# Editing an antibody Fv against a Bacillus group-specific protein

The target is a group-specific protein from Bacillus: MRVFFRSESGELILDSKNEDVASLMAVLRETNSIKIGLFNYDVKKYKLEYYRHPKNEEPEKELNIILERNYNDQ

The starting antibody, with heavy chain (HC) and light chain (LC) each numbered sequentially: VH: QVQLVQSGAEVKKPGSSVKVSCKASGYTFTSQTIHWVRQAPGQGLEWMGWINLKNGNTQYNEKFKGRVTITADKSTSTAYMELSSLRSEDTAVYYCARIGDSLDYWGQGTTVTVSS VL: DIQMTQSPSSLSASVGDRVTITCKASQNIYIQLAWYQQKPGKAPKSLISSSSKLQSGVPSRFSGSGSGTDFTLTISSLQPEDFATYFCQQQFTEPLTFGQGTKVEIK

Predicted starting complex, target first:
């Protein structure tokens, strides 16, 4: 499943293909934080989206994780 | 209000070392990283590394591995950058800078001249 | 290491001109790019963070755009105080690399 890390305004901070999303979510829910590049972020929201690609019969799903900058640990 | 004040200019011989200080003031000094960036005359900017002044963690540019040491004195809110085995190519202005959204506050720069 | 390539290396422009500077990353850096202005004998000044976020006190004639590998700094109407060298910097992965700079000169 594709995982997208976005700002509150929707800008893409990072994306990845994750084979074990449950483990990723368990860690993020416990820590409520992630470092991407130089910057630390707090997790604000998880949003699971389903969509149908015009060329695919099976619906695809994406996890969107909304992040906010955390300035305390930079 | 935020200020980064660096030590004065230095003239050094090849093979020696230099230690540049960077004193931070004007805010609570606890959760932000100080970066070191240098600029040779007429050249671009080159990132050297950072130190977290709260916990002392460091990261270095591999280009300088073995020659650069970044340290801090938390009690005086001062970061230090020491560059050893100096070469003529190390002649540059050395800056410290605080990270925020980007490198948002810079020291005045310290000119280091390496000549025989 | 991520290489940052700026274009052009220098340009000549007149007051009032629209100036565009580009920065290309050798790898995807998403939006983690900053722009700096540097005048002779001075430390760099931050203009733009996160590709497009205007820093406090920076005039609105400056704007940034791009994501992935291609980024642009635009000065909509060049002023006398804008003659300087401009650098991009990626902040996605260490070592934090700068572009080689773009010198904006008076025509």
């Amino acid at each position: 499943m594709r995982v997208f890390f976005r700002s509150e305004s929707g800008e893409l901070i990072l994306d990845s293909k994750n084979e074990d999303v449950a483990s990723l979510m368990a860690v993020l829910r416990e820590t409520n934080s992630i470092k991407i590049g130089l910057f630390n972020y707090d997790v604000k929201k998880y949003k699971l989206e389903y969509y149908r690609h015009p060329k695919n019969e099976e619906p695809e799903k994406e996890l969107n994780i909304i992040l906010e900058r955390n300035y305390n640990d930079q | 209000q935020v200020q980064l004040v660096q030590s004065g200019a230095e003239v050094k011989k090849p093979g020696s070392s230099v230690k540049v200080s960077c004193k931070a003031s004007g805010y609570t000094f606890t959760s932000q990283t100080i970066h070191w960036v240098r600029q040779a005359p007429g050249q671009g900017l080159e990132w050297m590394g950072w130190i977290n002044l709260k916990n002392g963690n460091t990261q270095y540019n591999e280009k300088f591995k073995g020659r650069v040491t970044i340290t801090a004195d938390k009690s005086t809110s001062t970061a230090y950058m020491e560059l050893s085995s100096l070469r003529s190519e190390d002649t540059a202005v050395y800056y410290c800078a605080r990270i925020g959204d980007s490198l948002d506050y810079w020291g005045q720069g310290t000119t280091v001249t390496v000549s025989s | 290491d991520i290489q940052m390539t700026q274009s052009p290396s220098s340009l000549s422009a007149s007051v009032g001109d629209r100036v565009t500077i580009t920065c290309k990353a050798s790898q995807n850096i998403y939006i983690q790019l900053a722009w700096y202005q540097q005048k002779p004998g001075k430390a760099p000044k931050s203009l733009i963070s996160s590709s497009s976020k205007l820093q406090s006190g920076v005039p609105s004639r400056f704007s940034g755009s791009g994501s992935g590998t291609d980024f642009t700094l635009t000065i909509s109407s060049l002023q006398p105080e804008d003659f300087a060298t401009y650098f991009c910097q990626q902040q996605f992965t260490e070592p934090l690399t700068f572009g080689q700079g773009t010198k904006v000169e008076i025509k």

All structures and binding effects here are computed predictions, not measurements.

1. We begin with HC S31T + HC Q32M + LC I31T. The two HC residues, in CDR-H1, only graze the target's tail around Y71 and Q74, while LC I31, in CDR-L1, rests against target E11. The combination is predicted to be neutral, so the starting design remains the parent. HC T31 makes a backbone hydrogen bond with target Q74, HC M32 stays peripheral, and LC T31 hydrogen-bonds to target E11. However, LC Q32 loses its bond to the backbone of target I36, so gains and losses may cancel.

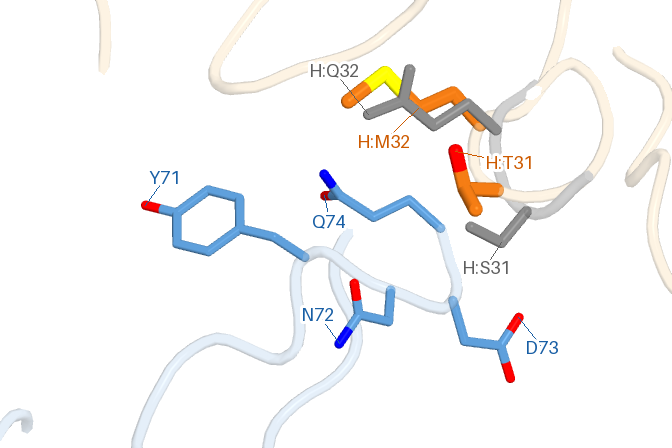
HC S31T + HC Q32M near target Y71, N72, D73 and Q74, with old side chains in gray, new ones in orange and target residues in blue. In every panel, a dashed line is a polar contact in that particular model; the text follows the consensus of the predictions, so the two can differ.

2. Next comes HC I99L + HC G100R + LC E94Q. In CDR-H3, I99 lies against target L38, F39 and Q74, and the G100 backbone bonds to target R69. LC E94, in CDR-L3, hardly reaches target L38. These edits are predicted to be beneficial, and all three enter the parent. HC L99 keeps target L38 and F39, HC R100 retains the backbone bond and adds packing on target Y71, and LC Q94 settles against target L38. HC T30, T33 and N52 pick up target Q74, though LC Q91 lets go of target L38. An uncharged glutamine plausibly suits a leucine neighbour better than glutamate does, but we cannot assign the credit to one edit.

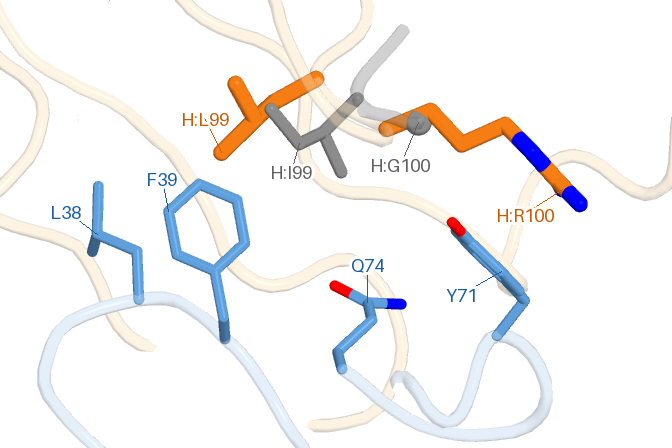
HC I99L + HC G100R with target L38, F39, Y71 and Q74.

3. Now consider HC L53P + LC Q32F. The backbone of HC L53, in CDR-H2, bonds to target Q74, while LC Q32 touches target F39 and hydrogen-bonds to target Y41. The prediction is that this pair is harmful, and the parent stays. LC F32 trades the hydrogen bond for hydrophobic contact with target I13, I36 and F39. HC P53 loses the target, HC T30 loses its bond to target Q74, and LC Y30 slips off target L12 and I13. Proline has no backbone NH to donate and restricts the loop, which may contribute.

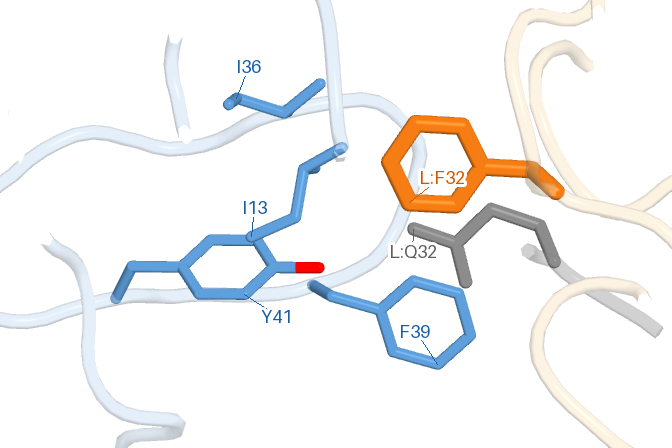
LC Q32F with target I13, I36, F39 and Y41.

4. This mutant is LC Y30K + LC F92L. LC Y30 lies across target L12, I13 and L14 and hydrogen-bonds to target D15, and LC F92 also leans on target L14. The change is predicted to be strongly deleterious, and we keep neither edit. No reliable bound arrangement emerges, so there are no new contacts to read. Removing both aromatic rings from this hydrophobic stretch is a plausible cause.

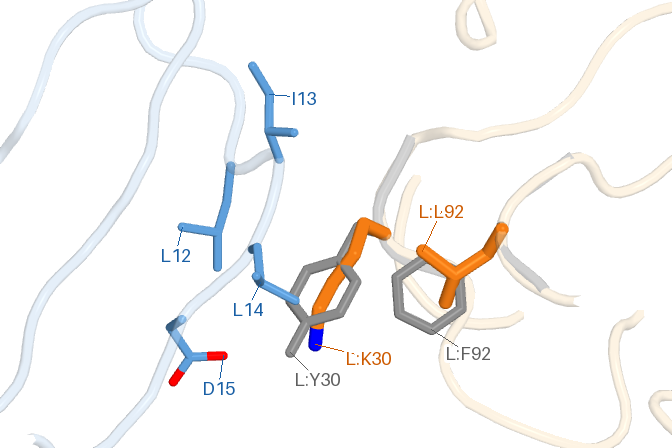
LC Y30K + LC F92L laid onto the parent's pose, with target L12, I13, L14 and D15.

5. We turn to HC S31N + HC T33D + LC Q32F. HC S31 skims target Y71 and Q74, HC T33 packs against target Q74, and LC Q32 meets target F39 and Y41. Together the edits are predicted to be deleterious, leaving the parent unchanged. LC F32 again finds target I13, I36 and F39, and HC N31 remains marginal. HC D33 ends up near target D73, where like charges may repel, and HC T30, N52 and L53 all release target Q74.

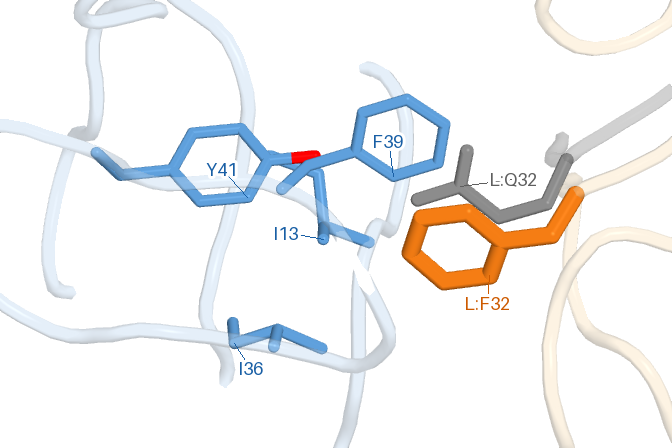
LC Q32F beside target I13, I36, F39 and Y41.

6. Take HC T30I + HC K54Q + LC Y30F. The HC T30 backbone bonds to target Q74, HC K54 forms a salt bridge with target D73, and LC Y30 spans target L12 through D15. This set is predicted to be very harmful and is dropped. HC I30 has no lasting contact, and HC Q54 cannot replace the salt bridge. LC F30, lacking the hydroxyl, loses target D15 and keeps only L14, which LC F92 now leaves. The hydroxyl may hold the ring in place, although the HC losses could matter too.

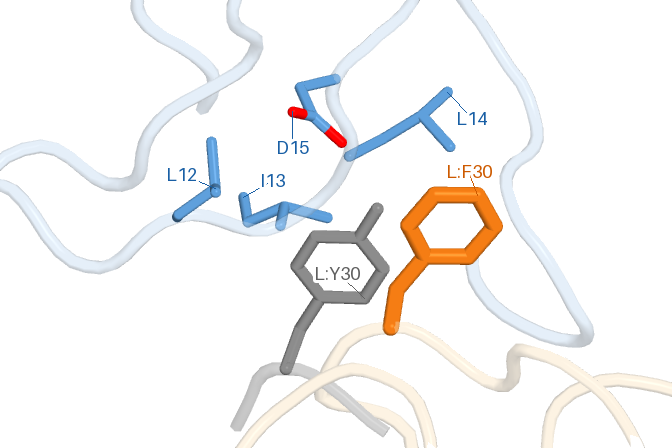
LC Y30F with target L12, I13, L14 and D15.

7. In HC T33D + LC I31K + LC T93S, the outgoing HC T33 touches target Q74, LC I31 touches target E11, and LC T93 has no steady partner. The mutant is predicted to be harmful, so the parent holds. LC K31 forms a salt bridge with target E11, but neither HC D33 nor LC S93 engages the target. As in mutant 5, HC T30, N52 and L53 lose target Q74, suggesting that the aspartate unsettles the tail in this parent.

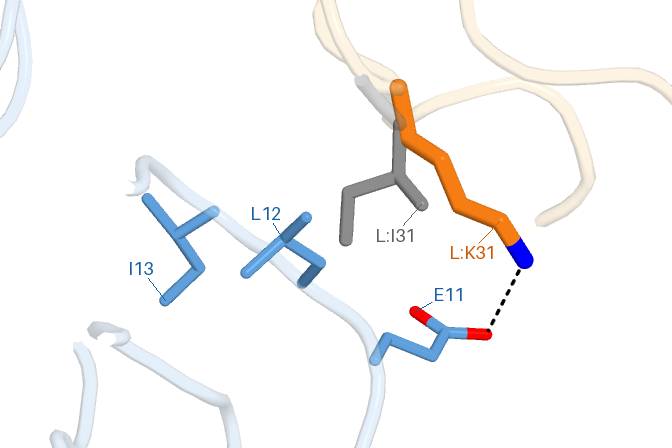
LC I31K with target E11, L12 and I13.

8. HC T30W + LC Y30R replaces the threonine whose backbone bonds to target Q74 and the tyrosine that covers target L12 through D15. The predicted effect is severely deleterious, and nothing carries forward. The model finds no convincing placement for the antibody. Arginine could in principle pair with target D15, but probably cannot reproduce the ring's packing, and the bulky tryptophan may add its own cost.

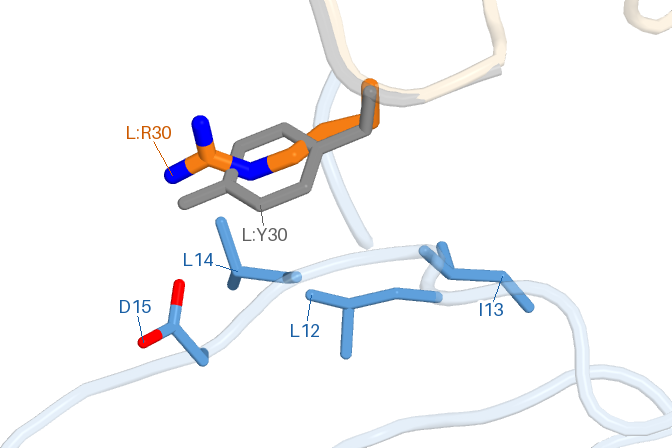
LC Y30R laid onto the parent's pose, with target L12, I13, L14 and D15.

9. Here we have HC S31N + LC I31K + LC Q32F. HC S31 sits at the fringe of the target's tail, LC I31 rests on target E11, and LC Q32 contacts target F39 and Y41. The trio is predicted to be helpful and becomes the parent. LC K31 makes its salt bridge with target E11, and LC F32 packs against target I13, I36 and F39. HC N31 still makes little contact, but HC Q32 bonds to the backbone of target Y71, and LC Q91 regains its backbone bond with target L38. Matching charge to charge and ring to hydrophobic patch probably outweighs some lost contact with target Q74. Each edit appeared earlier in a losing mutant, so their company evidently matters.

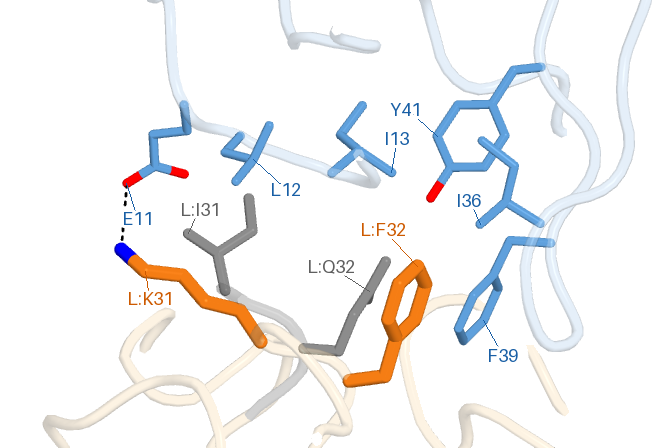
LC Q32F + LC I31K with target E11, I13, I36, F39 and Y41.

10. We move to HC K54S + LC Y30F + LC F32L. HC K54 now bonds to the backbone of target N72, LC Y30 covers target L12 through D15, and LC F32 meets target I13, I36 and F39. These edits are predicted to be highly deleterious, and we keep the parent. HC S54 falls out of contact, LC F30 again holds only target L14, and LC L32 misses target I13. The LC K31 salt bridge and the LC F92 contact also disappear, suggesting that the whole LC grip loosens.

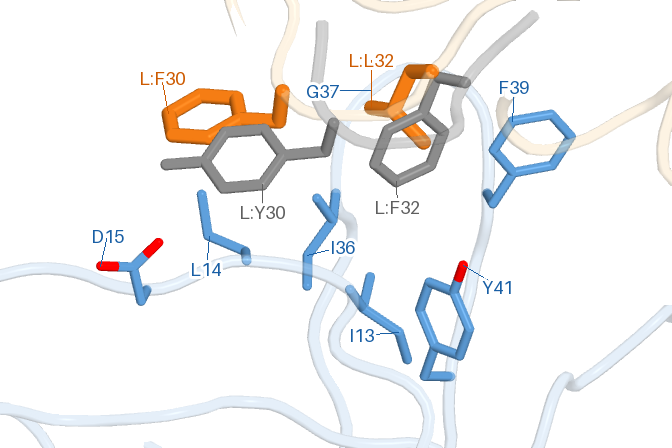
LC Y30F + LC F32L with target I13, L14, D15, I36 and F39.

11. Now for LC K31I + LC Q91L + LC L96A. LC K31 pairs with target E11. In CDR-L3, Q91 bonds backbone to backbone with target L38 and touches target F39, while L96 packs against target L38. The prediction calls this mutant harmful, and it is set aside. LC L91 keeps the backbone bond and adds packing on target L38, which LC A96 scarcely reaches. LC I31 touches target I13 but forms no salt bridge, and LC Y30 loses target L12 and a hydrogen bond to target D15. The weakened CDR-L1 contacts are a likely explanation.

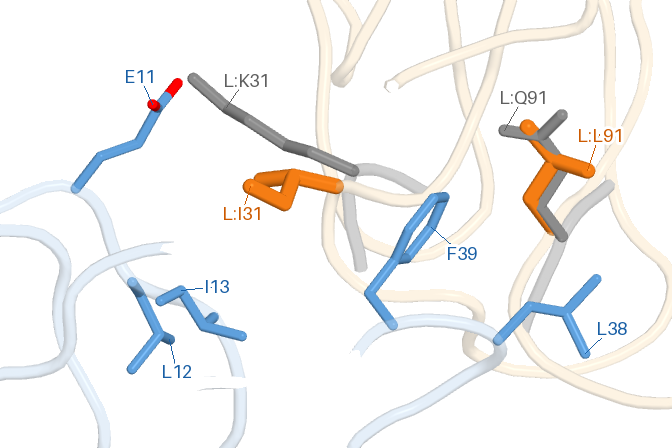
LC Q91L + LC K31I with target E11, I13, L38 and F39.

12. The next mutant is HC L99V + LC Y30R + LC F32S. HC L99 lies against target L38 and F39, LC Y30 along target L12 through D15, and LC F32 against target I13, I36 and F39. It is predicted to be extremely harmful, so the parent stands. No trustworthy complex is modelled. Shortening the leucine and replacing both rings with polar side chains probably removes too much hydrophobic surface.

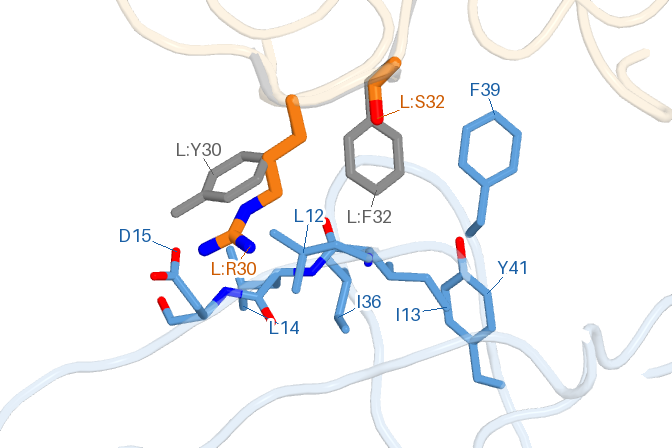
LC Y30R + LC F32S laid onto the parent's pose, with target L12, I13, L14, D15, I36 and F39.

13. With HC N31H + LC Y30N + LC F32H, we change an asparagine that brushes the target's tail and the two CDR-L1 rings that share target I13. A large deleterious effect is predicted, and the edits are discarded. The binding mode is too uncertain to inspect. Asparagine and histidine can hydrogen-bond, but smaller, more polar groups presumably cover this nonpolar surface poorly.

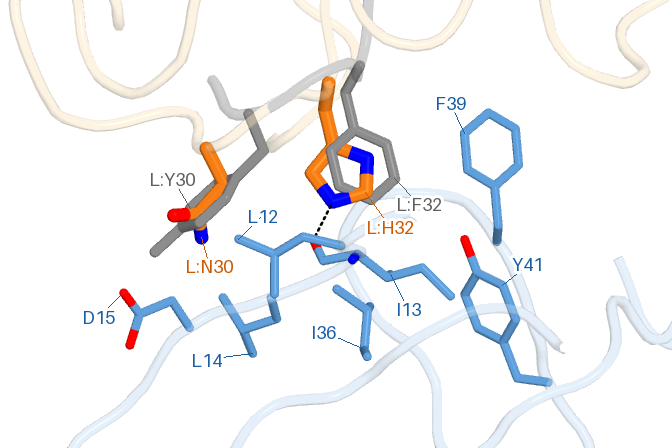
LC Y30N + LC F32H with target L12, I13, L14, D15, I36 and F39.

14. Consider HC K54R + LC F32L + LC F92V. HC K54 bonds to the backbone of target N72, LC F32 touches target I13, I36 and F39, and LC F92 touches target L14. The combination is predicted to be very harmful, and the parent is retained. HC R54 finds no steady partner despite keeping the charge. LC L32 again misses target I13, and LC V92 leaves target L14, only skimming target G37 and L38. LC Y30 remains but loses target L12. Hydrophobicity alone seems insufficient here, and the reach of the rings probably matters.

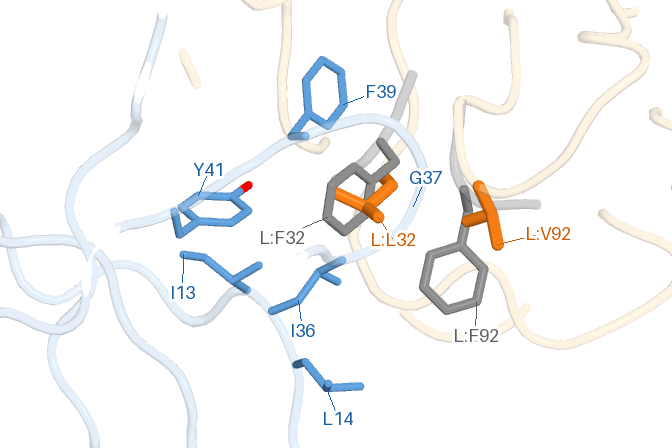
LC F32L + LC F92V with target I13, L14, I36, G37 and F39.

15. Then there is HC T33D + LC L96A, where HC T33 packs against target Q74 and LC L96 against target L38. This pair is predicted to be beneficial, and both edits are kept. The new residues themselves do little: HC D33 grazes target K35 and L38, and LC A96 grazes target L38. Elsewhere, HC R100 gains a salt bridge with target D73, the HC N31 backbone bonds to target N72, and HC K54 swaps its hydrogen bond to that residue for packing. The tail may be settling differently, with HC D33 no longer close to target D73 as in mutant 5. Both edits appeared in losing mutants, and their direct contacts do not explain the gain.

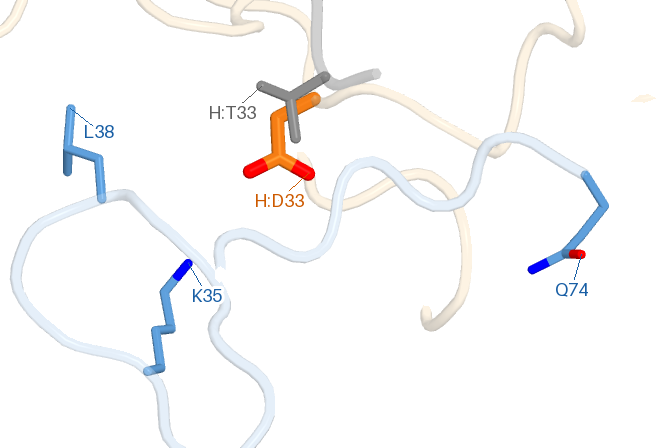
HC T33D with target K35, L38 and Q74.

Mutant 15 is the best design overall, predicted to be far better than the start and with a confidently modelled interface. It carries HC S31N + T33D + I99L + G100R and LC I31K + Q32F + E94Q + L96A.

Its sequence is: VH: QVQLVQSGAEVKKPGSSVKVSCKASGYTFTNQDIHWVRQAPGQGLEWMGWINLKNGNTQYNEKFKGRVTITADKSTSTAYMELSSLRSEDTAVYYCARLRDSLDYWGQGTTVTVSS VL: DIQMTQSPSSLSASVGDRVTITCKASQNIYKFLAWYQQKPGKAPKSLISSSSKLQSGVPSRFSGSGSGTDFTLTISSLQPEDFATYFCQQQFTQPATFGQGTKVEIK

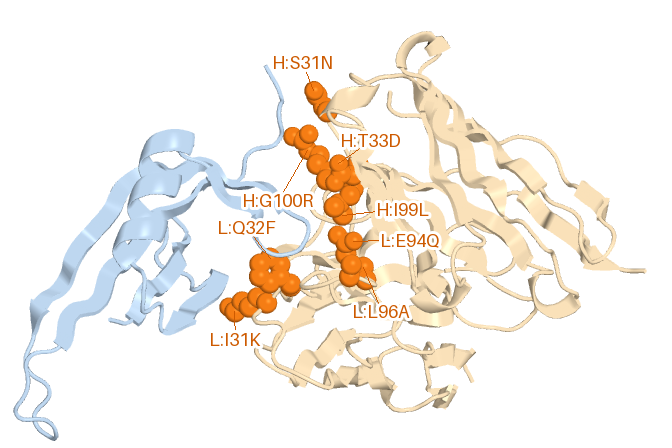
The final complex, with the target in pale blue, the binder in pale orange and side chains that differ from the start as orange spheres.

So what does this target want? The predictions favor aromatic cover for its hydrophobic surface: LC Y30 across target L12 to L14 with a hydrogen bond to D15, LC F32 against target I13, I36 and F39, and LC F92 on target L14. Around target L38 and F39, they favor HC L99, the backbone bond from LC Q91, and an uncharged LC Q94.

At the edges, the predictions favor complementary charges: LC K31 for target E11, HC D101 for target R69, and HC R100 for target D73. Those two HC residues also pack on target Y71, while HC N31, Q32 and K54 hold target Y71 and N72.

The main thing to avoid is replacing the LC rings. Every mutant that changes LC Y30, even to phenylalanine, or puts something smaller in place of LC F32 or F92 is predicted to be far worse. So is every mutant that changes HC T30 or K54, although none of these edits is tested alone. Finally, the predictions argue for keeping acidic side chains away from target D73, and for judging edits such as HC T33D together with their neighbours.